The target was peptidyl-tRNA hydrolase: MALKLYIAVLDEMPDFMVPTLVAHAVLAAHLQFVQDADAESYKNWLEHSFRKVVVKVNQKEFDKIAQLKCYLGHESTVLDAKKSCAVVFPISQDTIPNVLKFAKMWKPMLN

The starting antibody Fv, its heavy chain (HC) and light chain (LC) each numbered sequentially, was: VH: EVQLVESGGGLVQPGGSLRLSCAASGYTFSGGYLHWVRQAPGKGLEWVGYNFPSSGITNYNEKFKGRFTISSDKSKNTAYLQMNSLRAEDTAVYYCSRERSANSLGYWGQGTLVTVSS VL: DIQMTQSPSSLSASVGDRVTITCRASQAVSNFLAWYQQKPGKAPKLLIYSASTLQTGVPSRFSGSGSGTDFTLTISSLQPEDFATYYCQEGLWIPNTFGQGTKVEIK

Nothing was measured at the bench; every structure and every effect on binding was a model's prediction.

The first candidate combined Y to R at HC position 107 with L to W at LC position 92. HC Y107 only grazed target D38, whereas LC L92 rested against target L68 and P97 and shared a backbone hydrogen bond with K69. The short version for this pair: worse predicted binding. No reliable pose emerged. Tryptophan may have been too bulky, but either substitution could have been responsible.

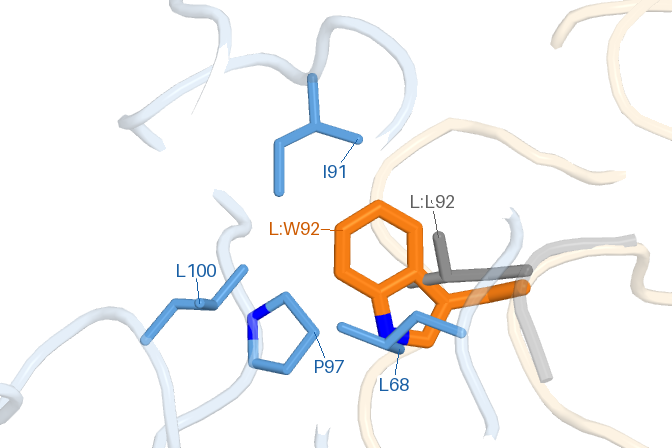
L to W at LC position 92, overlaid on the parent's pose, with the old side chain gray, the new one orange, and target L68, I91 and P97 blue. Only one of the repeated predictions is pictured each time, with dashes for its possible hydrogen bonds; some don't hold up in repeat predictions, and the text doesn't count them.

Next came N to F at HC position 103 and W to F at LC position 93. The asparagine had hydrogen-bonded to target K69, and the tryptophan had covered target K64, L68 and P97. Together, the substitutions appeared to impair predicted binding. The complex could not be modelled confidently, so a lost hydrogen bond or a smaller ring remained only possible explanations.

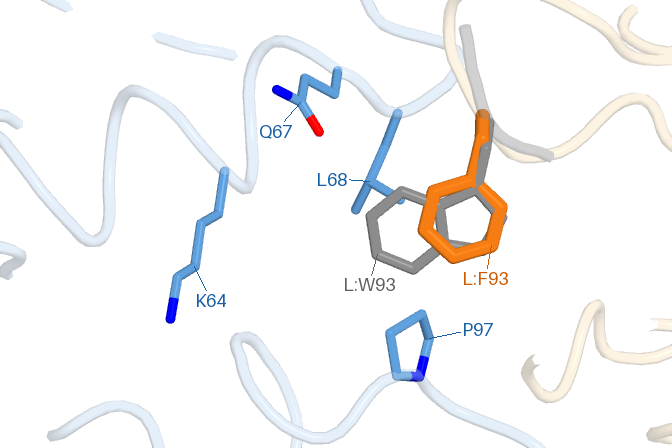
W to F at LC position 93, beside target K64, Q67, L68 and P97.

Another candidate paired G to S at HC position 31 with I to Y at LC position 94. The glycine had made a backbone hydrogen bond with target D36; the isoleucine had made one with target Q67 and also leaned on it. This pair was predicted to improve binding greatly, and it became the parent sequence. LC Y94 kept the backbone bond and lay against target L68 and K69, while HC S31 only brushed the target. The bond from HC N103 to target K69 disappeared, as did packing between LC S30 and target T95. Tyrosine plausibly suited this partly polar patch, though its contribution was not isolated here.

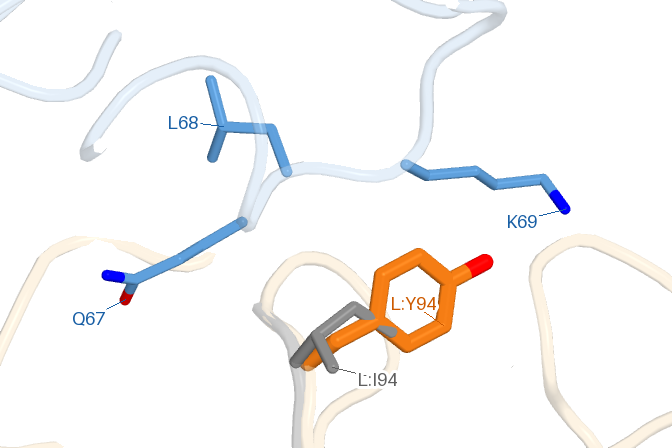
I to Y at LC position 94, beside target Q67, L68 and K69.

On that parent came R to N at HC position 100 and Y to H at LC position 49. The arginine had contacted target D38 and formed a salt bridge with E40, to which the framework tyrosine also hydrogen-bonded. Predicted affinity was far lower than the parent's. There was no trustworthy pose to inspect, but disturbing both partners of target E40 at once may have been costly.

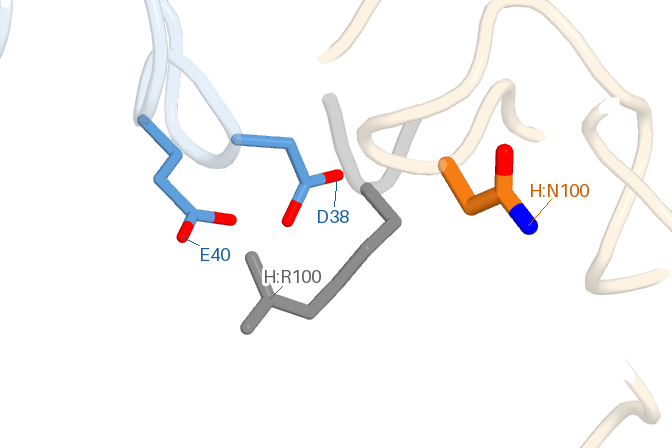
R to N at HC position 100, near target D38 and E40.

A single substitution followed, Y to L at LC position 94, where the ring had touched target L68 and K69. In short: much worse predicted binding. Leucine preserved the backbone bond but settled against target Q67, as isoleucine had. That suggested a purely aliphatic side chain was a poor match here.

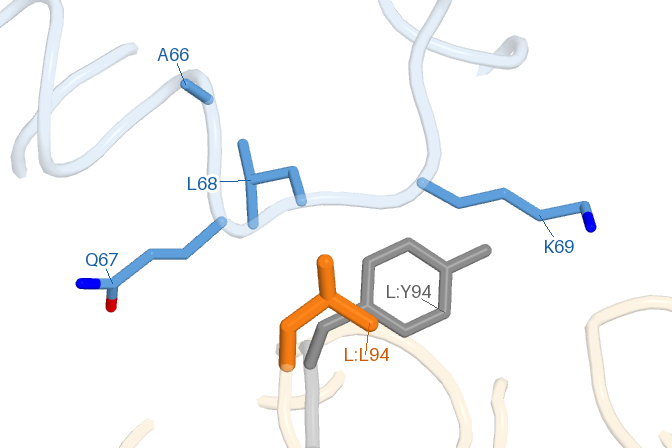
Y to L at LC position 94, with target A66 through K69.

Then L to W at LC position 92 was tried alone, replacing the leucine that sat against target L68 and P97 and bonded to the K69 backbone. It appeared to impair predicted binding severely. No dependable pose was obtained, but this time the loss belonged to tryptophan, whose double ring perhaps overfilled a space suited to leucine.

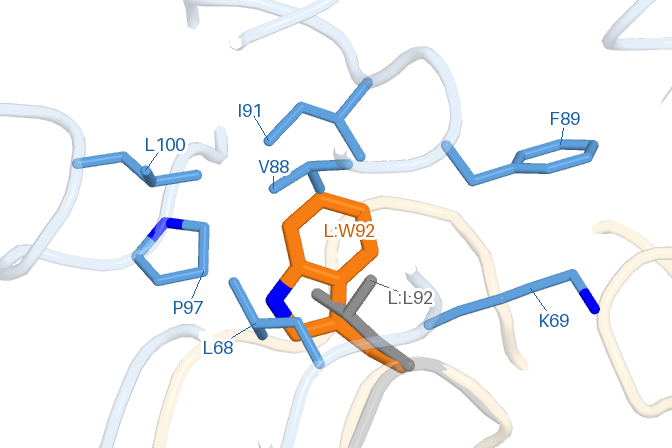
L to W at LC position 92, overlaid on the parent's pose among target L68, K69, F89, I91 and P97.

The next candidate joined Y to S at HC position 33 with L to I at LC position 92. The tyrosine had hydrogen-bonded to target Q32 and pressed against D36; the leucine had contacted target L68, K69 and P97. These substitutions were predicted to impair binding badly. Serine made no lasting contact, and isoleucine lost target P97. Elsewhere, HC R100 and LC Y49 lost their bonds to target E40, and LC F32 left target I91. Serine's short reach or isoleucine's branching near the backbone may have unsettled the wider interface.

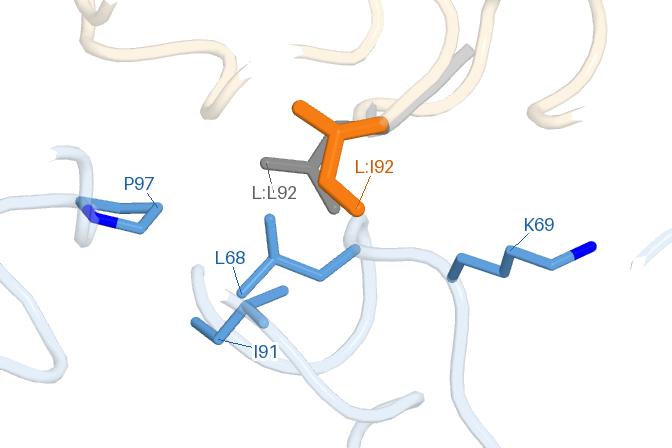
L to I at LC position 92, with target L68, K69, I91 and P97.

A to K at HC position 102 then came with N to D at LC position 31. The alanine had scarcely reached target K69, and the asparagine had no consistent target contact. Predicted affinity was higher, and this became the parent sequence. HC K102 lay against target F89, while LC D31 still had no stable partner. Lysine's long hydrocarbon stem may have helped by reaching the ring, although an electrostatic contribution from either substitution was also possible.

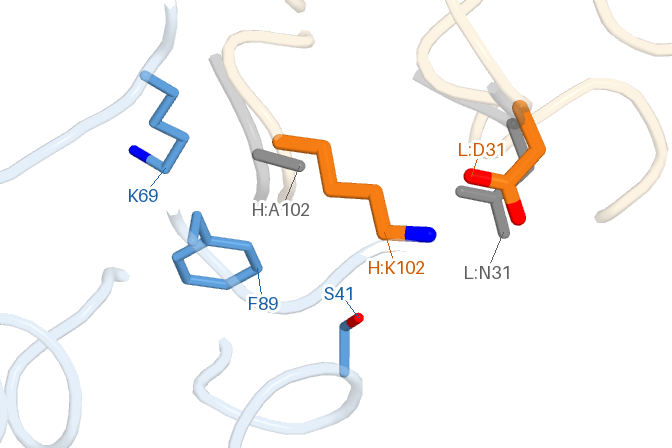
A to K at HC position 102 and N to D at LC position 31, with target S41, K69 and F89.

K to R at HC position 102 next replaced that lysine beside target F89. The short version: worse modelled binding. Arginine kept the contact and added a hydrogen bond to target S41, so the contacts did not explain the decline.

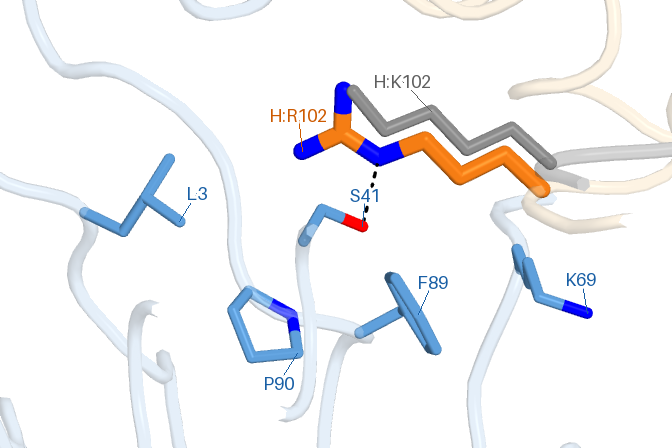
K to R at HC position 102, near target S41, K69 and F89.

Y to H at LC position 94 exchanged the ring lying on target L68 and K69 for a smaller one. It appeared to leave predicted binding about the same, and the parent sequence stayed. Histidine kept the backbone bond to target Q67 but lost the packing; meanwhile HC S55 and I57 reached target Q32, and HC K102 reached target S41. Either these gains compensated, or polarity mattered more than tyrosine's packing.

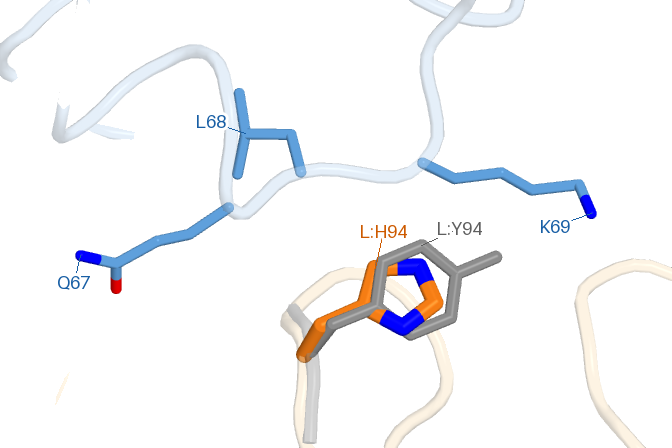
Y to H at LC position 94, beside target Q67, L68 and K69.

Another candidate combined S to D at HC position 31 with Y to V at LC position 94. The serine had skimmed target Q35, D36 and A37, while the tyrosine had engaged target Q67 through K69. The pair was predicted to impair binding. HC D31 gained backbone bonds with target D36 and A37, and HC R98 gained a salt bridge to target D36. Valine kept the backbone bond and leaned on target Q67, echoing leucine, which made it the likelier cause without clearing the aspartate.

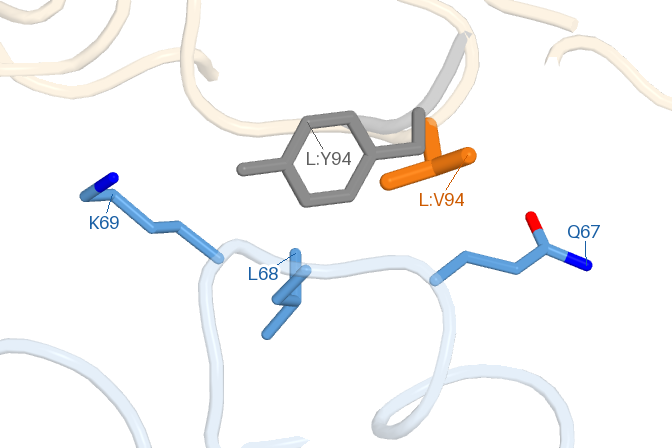
Y to V at LC position 94, beside target Q67, L68 and K69.

Y to N at LC position 94 put a small amide in place of the ring against target L68 and K69. Predicted affinity was similar to the parent's, and tyrosine was retained. Asparagine kept the backbone bond and rested on target Q67, while HC S55 and I57 again engaged target Q32. Since leucine had made the same local contacts and fared poorly, polarity seemed a better explanation than size.

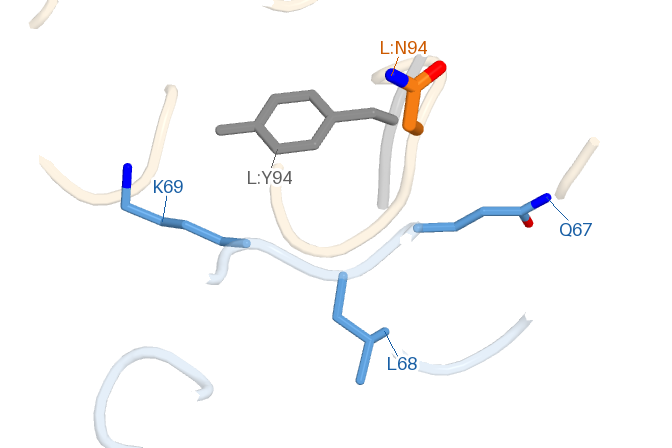
Y to N at LC position 94, beside target Q67, L68 and K69.

S to D at HC position 101 changed a residue that had only grazed target D38. In short: better predicted binding, and a new parent sequence. Aspartate nestled against target A39 and hydrogen-bonded to the backbone of E40 and S41 and to the S41 side chain. HC F52 also gained contact with target D36, and HC S55 and I57 with target Q32. A carboxylate readily accepts hydrogen bonds from backbone amides and hydroxyls, which presumably outweighed repulsion from nearby target E40.

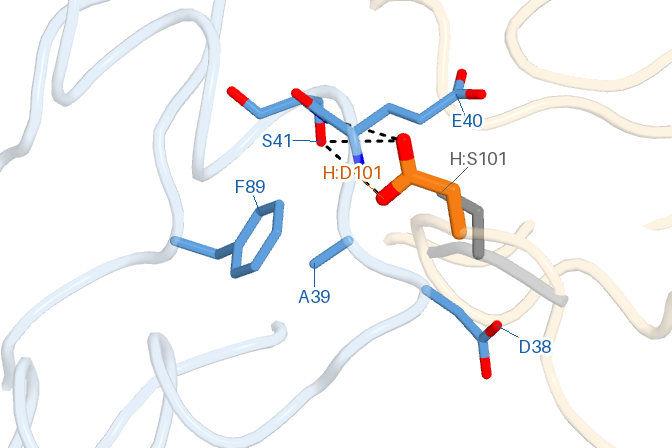
S to D at HC position 101, with target D38 through S41.

R to H at HC position 100 replaced the arginine that bonded to the backbone of target D38 and formed a salt bridge with E40. It appeared to make little difference to predicted binding and was not carried forward. Histidine hydrogen-bonded to target E40, against which HC D101 and LC Y49 now packed. However, HC D101 lost its bond to that residue's backbone, and HC K102 left target S41 and F89. Gains and losses may have balanced, suggesting the salt bridge was replaceable.

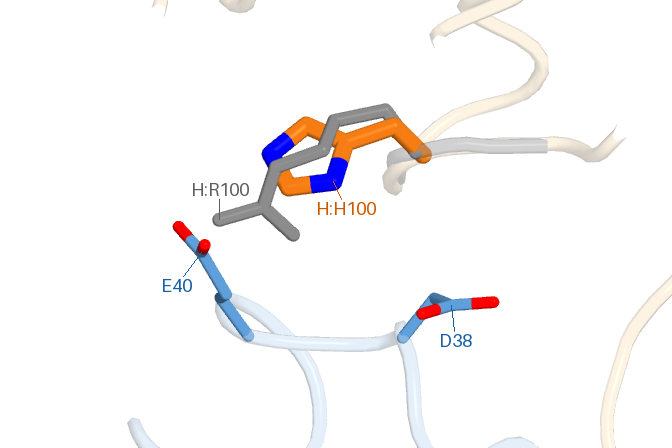
R to H at HC position 100, near target D38 and E40.

Y to Q at HC position 33 was combined with D to H at HC position 101. The tyrosine had held target Q32 and D36, and the aspartate target A39 through S41. The pair was predicted to impair binding greatly. Glutamine merely brushed target K69; histidine bonded to target S41 and touched F89 but lacked the backbone bonds. HC F52 gained target Q32 as HC S55 and I57 lost it, and the salt bridge from HC R98 to target D38 broke. Both sites plausibly contributed, in unknown shares.

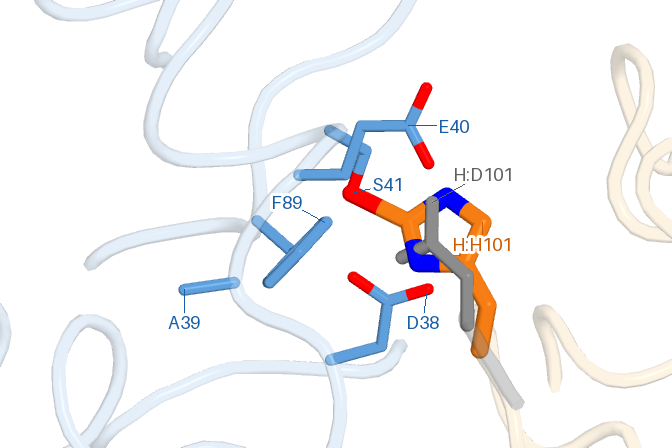
D to H at HC position 101, with target A39, E40, S41 and F89.

The best design carried HC S31, D101 and K102 with LC D31 and Y94, and was predicted to bind far better than the start: VH: EVQLVESGGGLVQPGGSLRLSCAASGYTFSSGYLHWVRQAPGKGLEWVGYNFPSSGITNYNEKFKGRFTISSDKSKNTAYLQMNSLRAEDTAVYYCSRERDKNSLGYWGQGTLVTVSS VL: DIQMTQSPSSLSASVGDRVTITCRASQAVSDFLAWYQQKPGKAPKLLIYSASTLQTGVPSRFSGSGSGTDFTLTISSLQPEDFATYYCQEGLWYPNTFGQGTKVEIK

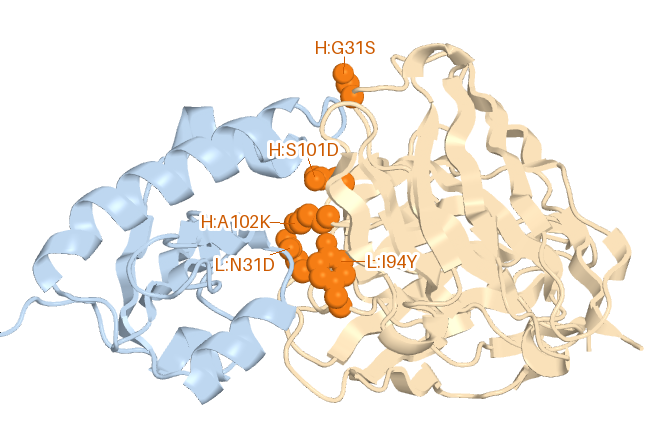
The whole final complex, with the target pale blue, the binder pale orange and side chains that differ from the start as orange spheres.

So what did this target want? Around target L68, I91 and P97, the predictions favored hydrophobic packing from leucine at LC 92 and, less certainly, tryptophan at LC 93. At LC 94, whose backbone bonded to target Q67, they favored a side chain with a polar group: tyrosine, histidine or asparagine.

Along target D38 through S41, they favored aspartate at HC 101 to accept hydrogen bonds, and arginine or histidine at HC 100 to engage target E40. Tyrosines at HC 33 and LC 49 also looked worth keeping, though both were changed only in pairs. Beside target F89, lysine at HC 102 was preferred to arginine.

The predictions argued against tryptophan at LC 92, aliphatic residues at LC 94, and replacing HC R100 and LC Y49 together.